# Fitting a minibinder to a Prevotella DUF86 protein

The surface this binder covers is mostly helical: a stretch of methionine, glycine, valine and tyrosine, bordered by charged side chains. It belongs to a DUF86 domain-containing protein from an unclassified Prevotella.

Target sequence: MREPLKDKNRLEHIVSAIDIILDRAAGMSLEELTADRMLYGGIVYHTMIIGEAAYKLSQEFVTTHPETPWVKIADMRHHLVHGYYQVDAHIVWLVIQNNLRPLREQVSRYLSETDWEEWEKQKFTPQTNPNRK

Starting binder, 68 residues: QTDEYKDMLIEMIEHFVDMSGGNKKAEALLDKVENTAKSEEELFEMLEELFKIMAEYFKEYDEEDENQ

Predicted structure:
Amino acid sequence: MREPLKDKNRLEHIVSAIDIILDRAAGMSLEELTADRMLYGGIVYHTMIIGEAAYKLSQEFVTTHPETPWVKIADMRHHLVHGYYQVDAHIVWLVIQNNLRPLREQVSRYLSETDWEEWEKQKFTPQTNPNRK
Amino acid sequence: QTDEYKDMLIEMIEHFVDMSGGNKKAEALLDKVENTAKSEEELFEMLEELFKIMAEYFKEYDEEDENQ
């Protein structure tokens, strides 16, 4: 049985997924994004990973970092997983154009400025809020 | 392009197997992709299957947490 991922690891997953998406899709028009269904599916997959990682962050981390809209980011997983073929590709495209770079910069800053040794000493139980409603 | 798509799909399924703690349907799909997928159409069908497996996994995971 694997140990639950910690807040640091969740943030690292967000950055990695953003980098994959931007490497593959930055600068694409909406038409280009949807022309290759395999690439589009890969973009949607990594967008869901960002949402899942945000969903699994501790409540303490979320409330300490309110600049980032964690609840909205986490909701992407729910919408994409249950409606992948029905999701408006224009919305996915807007996320790529407008939201990923600012998010990457915020998360990279959080990673660099947080004393992870001190953060991980706190008495957080394993991530216990995947059903934050 | 087919080899590139296949590699991409394998990486995604491997990542999901790890994230899900060894999801058995995803492990079987990985085997299927590695051994049988030969065309873009077949790869796309398997990508769609991955999303179905993921939807099932997230639904079960969410339900388990609600019961605790």

The binder's first and third helices lie across the target's Met38, Gly41, Gly42, Tyr45 and Met48, with Asp36 and Arg37 at one end of the site and Lys56 and Arg77 at the other. Every structure and binding outcome here is computed, not measured. Each mutant is built on and compared with the best design so far, called the reference.

## Glutamate in place of Phe51

Introduce glutamate in place of the binder's Phe51 and what you get is a steep decline in predicted binding. From the third helix, the phenyl ring lies against the target's Gly41, Val44, Tyr45, Met48 and Tyr84. The mutant cannot be placed on the target with confidence, plausibly because this greasy patch offers a carboxylate little in exchange for shedding its water.

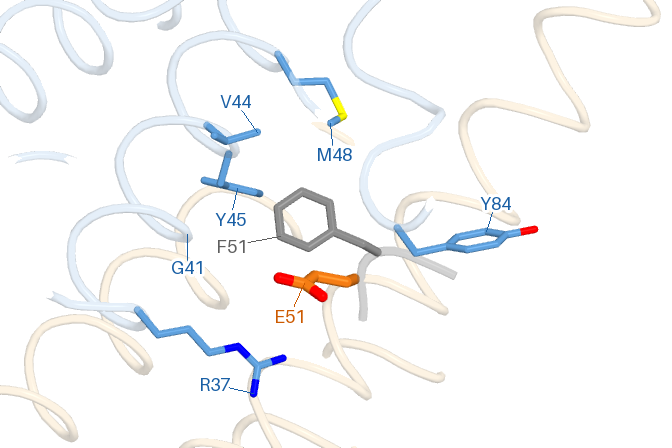
Glutamate (orange) in place of the binder's Phe51 (gray), with the target's Gly41, Val44, Tyr45, Met48 and Tyr84 in blue. Here and below, any dashes link polar atoms that lie close in one sampled model; a bond that most other predictions lack is treated as absent in the text.

## Tryptophan in place of Phe51, phenylalanine in place of Met54

With tryptophan in place of Phe51 and phenylalanine in place of Met54, the modelled association seems to deteriorate. Tryptophan keeps most of the old ring's partners but loses the target's Gly41, while phenylalanine adds Ile49 to methionine's partners, Tyr45 and Met48. The binder shifts, and its Met12 and His15 lose their hydrogen bonds to the target's Tyr45. The pair may be too bulky, though neither replacement can be blamed individually.

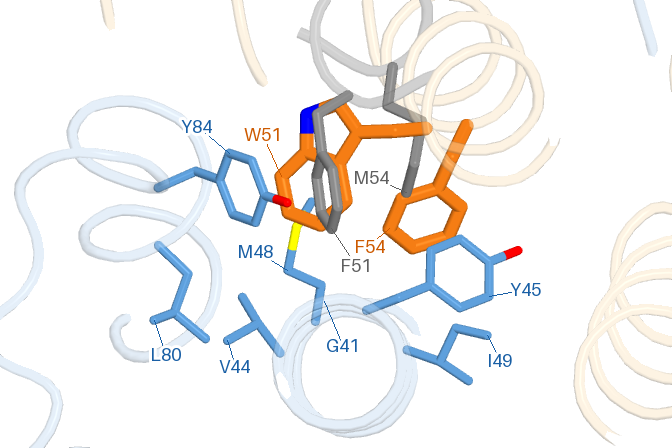
Tryptophan in place of Phe51 and phenylalanine in place of Met54, near the target's Val44, Tyr45, Met48 and Ile49.

## Serine in place of Phe51

Should serine go in place of Phe51, recognition of the target is predicted to deteriorate sharply. Serine makes no lasting contact with the patch the ring covered, and the binder's Phe58 loses the target's Arg77. Since serine is uncharged, losing the large nonpolar surface appears to be damaging enough by itself.

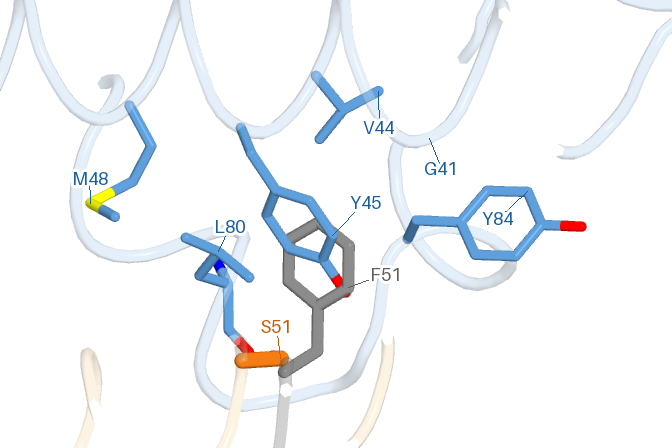
Serine in place of Phe51, with the target's Gly41, Val44, Tyr45, Met48 and Tyr84.

## Threonine in place of Leu50

Introduce threonine in place of Leu50 and predicted binding declines. This third-helix leucine only grazes the target's Tyr45, and threonine has no stable target contact. So small a loss hardly explains the result. Threonine is more polar and less comfortable in a helix, so the cost may lie within the binder.

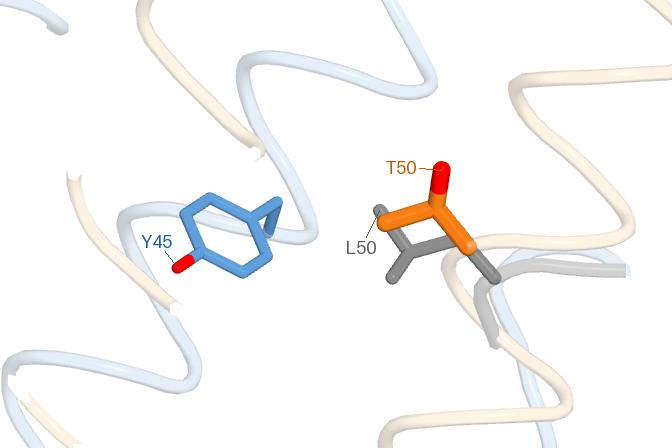
Threonine in place of Leu50, beside the target's Tyr45.

## Arginine in place of Phe44

With arginine in place of Phe44, the computed association seems to weaken. The ring, early in the third helix, rests on the target's Arg37 and Met38. Arginine merely brushes Met38, and the binder's Met8 loses that residue too. A flexible, positive side chain probably makes a poor cover for a methionine, especially beside another arginine.

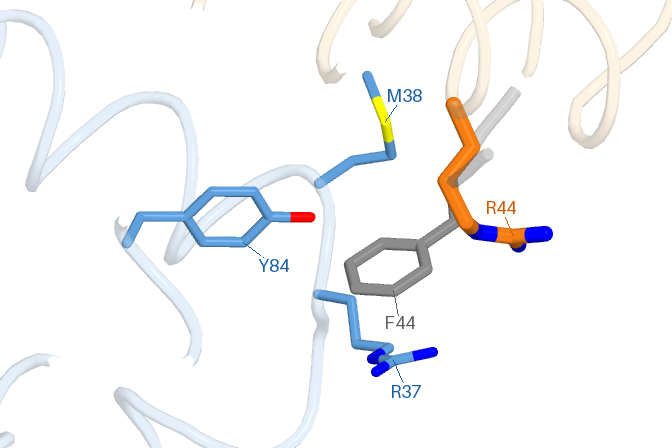
Arginine in place of Phe44, near the target's Arg37, Met38 and Tyr84.

## Tryptophan in place of Met54

Should tryptophan go in place of Met54, recognition is expected to deteriorate. The indole keeps the target's Tyr45 and Met48 and reaches on to Ile49 and Glu52. However, the binder's His15 loses its hydrogen bond to Tyr45, and its Phe51 comes off the target's Gly41. The earlier aromatic pair lost these contacts too, suggesting that extra bulk here disturbs the neighbors' fit.

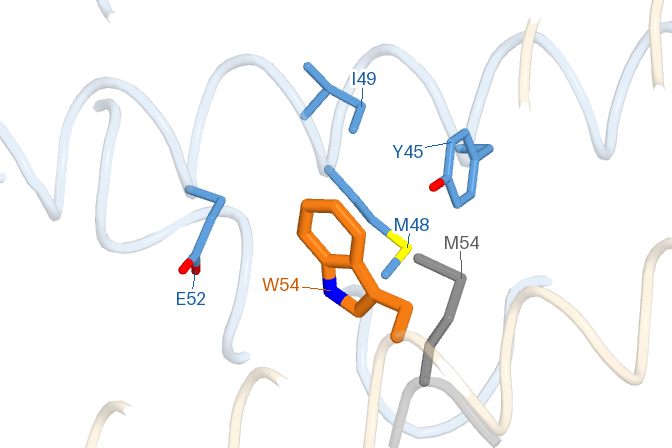
Tryptophan in place of Met54, with the target's Tyr45, Met48, Ile49 and Glu52.

## Asparagine in place of Phe51, glutamate in place of Met54

Introduce asparagine in place of Phe51 and glutamate in place of Met54, and what you get is a large drop in predicted binding. Both original side chains cover the target's Tyr45 and Met48, and with polar substitutes no reliable arrangement of the complex emerges. Losing Phe51 could account for this alone, so the mutant says little about position 54.

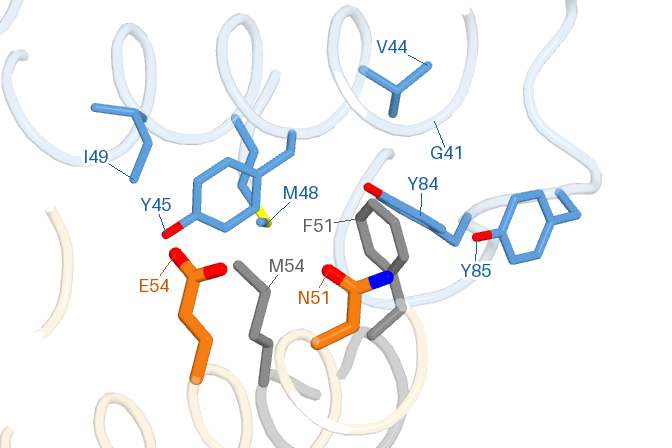
Asparagine in place of Phe51 and glutamate in place of Met54, near the target's Val44, Tyr45 and Met48.

## Isoleucine in place of Ala55

With isoleucine in place of Ala55, the modelled association seems to hold. Alanine, on the third helix, scarcely reaches the target's Val81. Isoleucine settles against it, as does the binder's Lys59. There appears to be room for a larger group but no clear reward, and the starting design remains the reference.

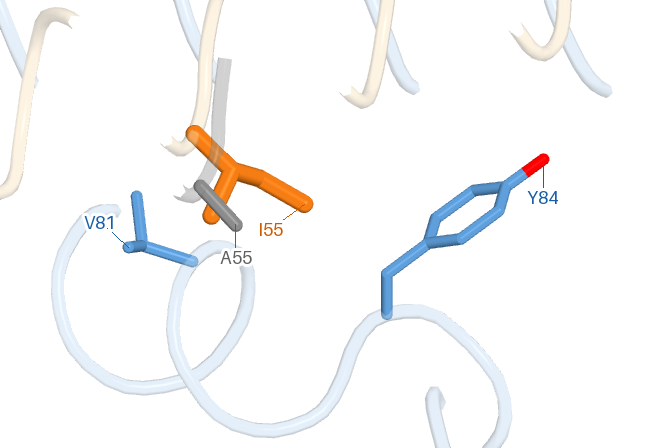
Isoleucine in place of Ala55, beside the target's Val81 and Tyr84.

## Alanine in place of Phe44

Should alanine go in place of Phe44, predicted recognition deteriorates. Alanine still meets the target's Arg37 but loses Met38, as do the binder's Met8 and Leu43. Taken with the arginine mutant, this suggests that the ring holds together a nonpolar cluster around Met38.

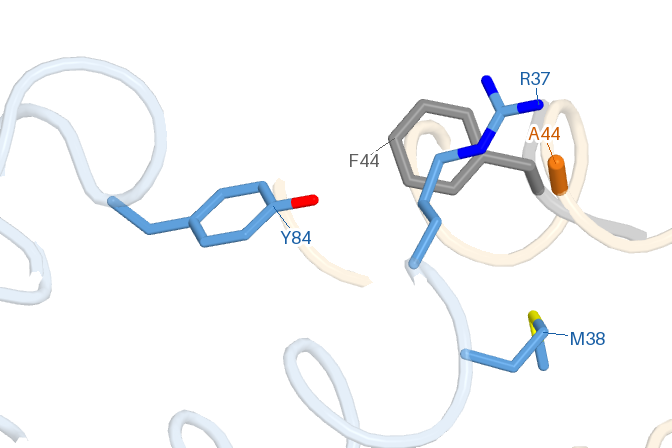
Alanine in place of Phe44, near the target's Arg37 and Met38.

## Tyrosine in place of Leu47

Introduce tyrosine in place of Leu47 and predicted binding falls a long way. This third-helix leucine sits against the target's Met38 and Gly41. Tyrosine keeps both and adds a hydrogen bond to the Met38 backbone, while the binder's Met8 loses its contact with Met38. The contacts alone do not explain so large a fall, but a rigid ring may crowd a spot where the helices approach closely.

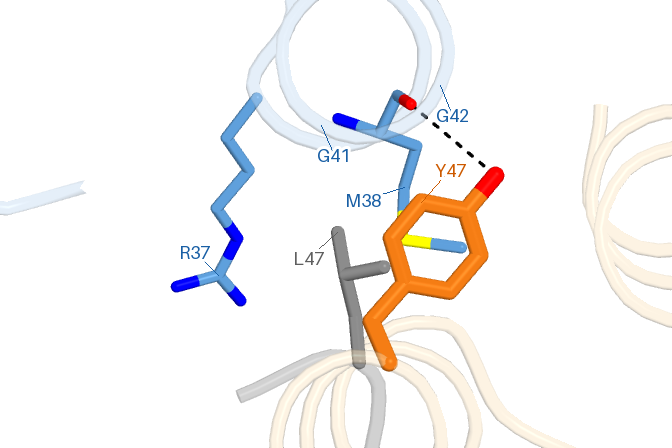
Tyrosine in place of Leu47, with the target's Arg37, Met38, Gly41 and Gly42.

## Methionine in place of Glu48

With methionine in place of the binder's Glu48, the computed association seems to improve. The third-helix glutamate has no persistent target contact, whereas methionine lies against the target's Tyr84. The binder's Phe44 also reaches Tyr84, and farther along, its Tyr57 hydrogen-bonds to the target's Lys56 and its Tyr61 meets Tyr55. A flexible, sulfur-containing chain suits an aromatic face and probably extends the nonpolar interface. This mutant becomes the reference.

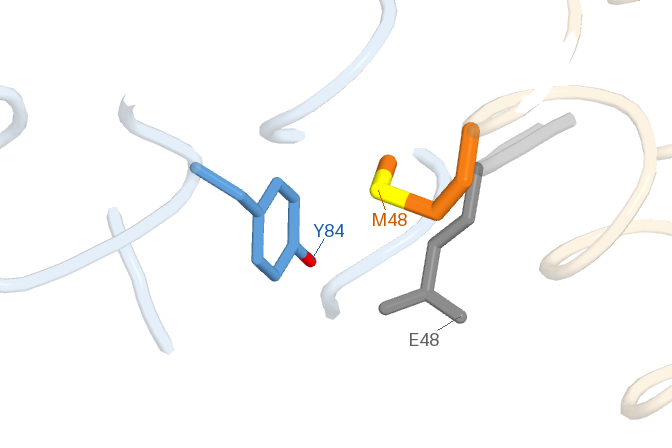
Methionine in place of the binder's Glu48, beside the target's Tyr84.

## Valine in place of Ile13

Should valine go in place of Ile13, recognition is expected to continue essentially unaltered. Neither side chain at this first-helix position keeps contact with the target, and the two are chemically alike. The binder's Phe44 slips off the target's Tyr84 at no evident cost. The reference keeps isoleucine.

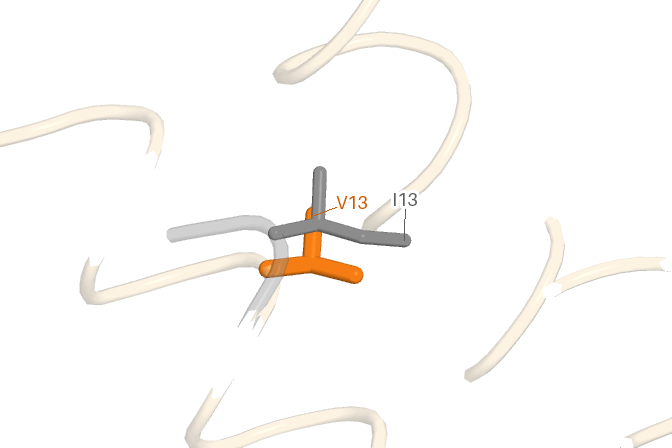
Valine in place of Ile13, with no target residue close enough to be drawn.

## Isoleucine in place of Phe58

Introduce isoleucine in place of Phe58 and what you get is weaker predicted binding. Late in the third helix, the ring spans the target's Met48, Glu52, Arg77 and Val81. Isoleucine retains only Arg77. It is nonpolar too, so the ring's reach and flat shape are probably what is missed.

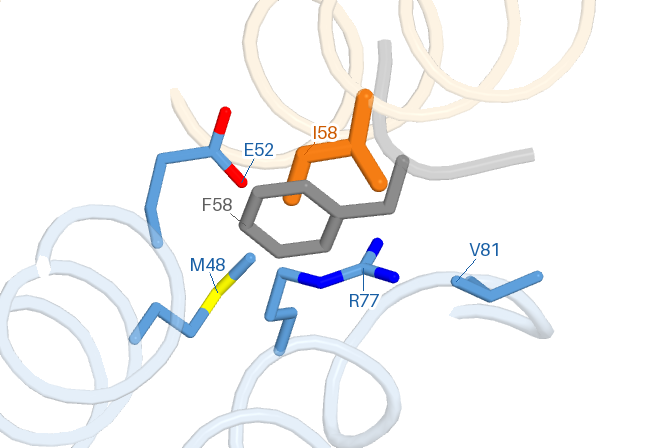
Isoleucine in place of Phe58, with the target's Met48, Glu52, Arg77 and Val81.

## Leucine in place of Tyr61

With leucine in place of Tyr61, the modelled association seems to stay about level. Tyrosine, near the end of the third helix, leans on the target's Tyr55 and Lys56, while leucine only skims Glu52 and Lys56. The ring's packing apparently contributes little at this charged edge. The reference is unchanged.

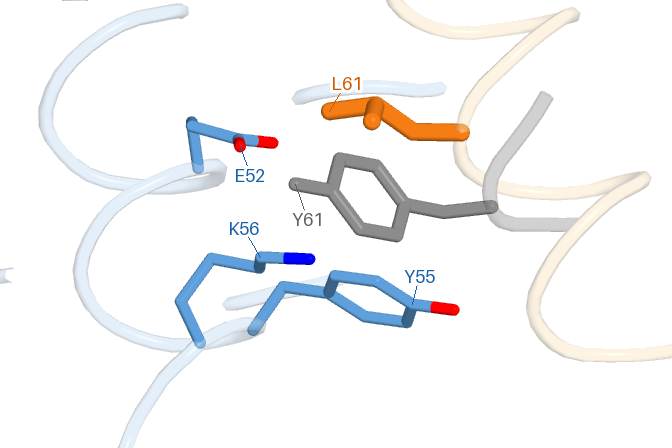
Leucine in place of Tyr61, near the target's Glu52, Tyr55 and Lys56.

## Glutamine in place of His15, isoleucine in place of Met19

Should glutamine go in place of His15 and isoleucine in place of Met19, recognition is predicted to improve. Both sit on the first helix. Glutamine preserves histidine's hydrogen bond and packing with the target's Tyr45 but gives up Ile49. Isoleucine trades methionine's packing against Ile49 and Ala53 for glancing contacts with the target's Leu5, Arg10, His13, Ile49 and Glu52. The binder's Met12 also gains the target's His46.

These contacts offer no clear explanation, and neither replacement can take sole credit. Both join Met48 in the new reference.

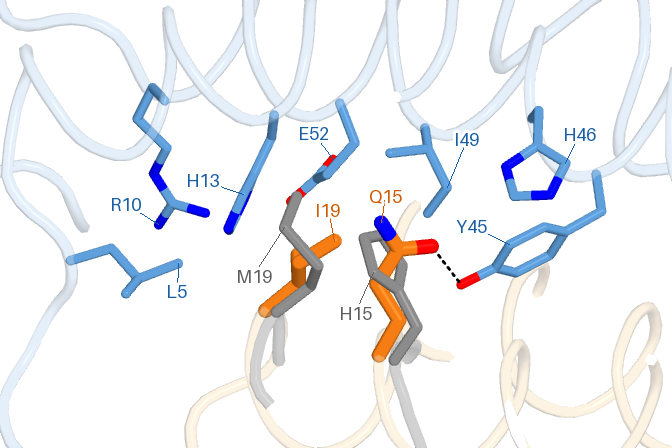
Glutamine in place of His15 and isoleucine in place of Met19, with the target's His13, Tyr45, His46, Ile49 and Glu52.

## Glutamate in place of Tyr61

Introduce glutamate in place of Tyr61 and what you get is an improvement in predicted binding. In the current reference, tyrosine rests against the target's Tyr55, Lys56 and Thr128. Glutamate keeps Tyr55 and forms salt bridges with Lys56 and Arg77. These seem to outweigh the nearby negative charge of the target's Glu52 and the loss of the hydrogen bond between the binder's Tyr57 and Lys56. Since leucine made little difference, charge pairing is a likelier cause than removal of the ring. The replacement is kept.

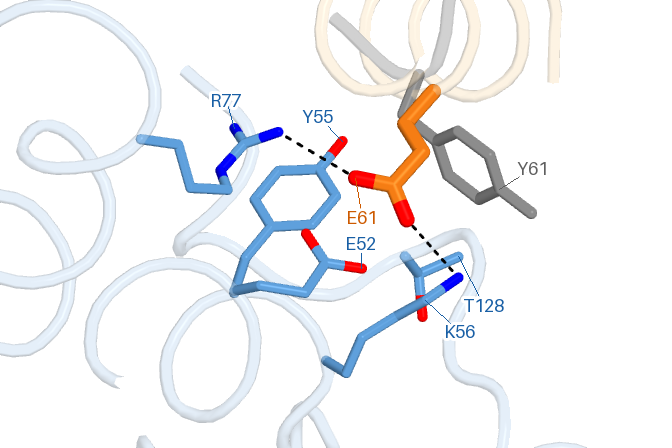
Glutamate in place of Tyr61, with the target's Glu52, Tyr55, Lys56, Arg77 and Thr128.

## What this target wants from a binder

The best design carries Gln15, Ile19, Met48 and Glu61. It is predicted to bind far better than the starting design, with a confidently modelled interface.

Final binder: QTDEYKDMLIEMIEQFVDISGGNKKAEALLDKVENTAKSEEELFEMLMELFKIMAEYFKEEDEEDENQ

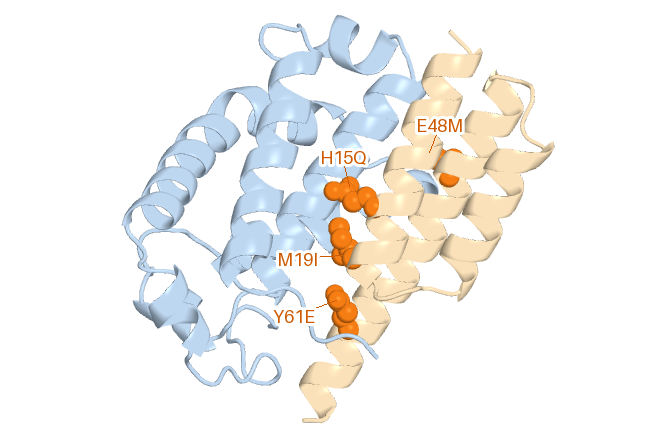
The final complex, with the target in pale blue, the binder in pale orange and the side chains that differ from the start as orange spheres.

The predictions favor a closely fitted nonpolar center on the binder's third helix. Phe51 covers the target's Gly41, Val44, Tyr45 and Met48, while Phe44 and Leu47 enclose Met38. Flexible Met54 and flat Phe58 continue the cover toward the target's Arg77, and leucine is preferred to threonine at position 50. Methionine is favored over glutamate at binder position 48, although its contact with the target's Tyr84 is not evident in the final model.

Around that center, the models favor matched polar partners. Glutamine at position 15, tested only together with Ile19, keeps a hydrogen bond to the target's Tyr45, and glutamate at position 61 pairs with the target's Lys56 and Arg77.

The predictions argue against small or charged side chains at binder positions 44 and 51, a branched aliphatic one at 58, and bulky aromatics at 47 and 54, even when those add contacts.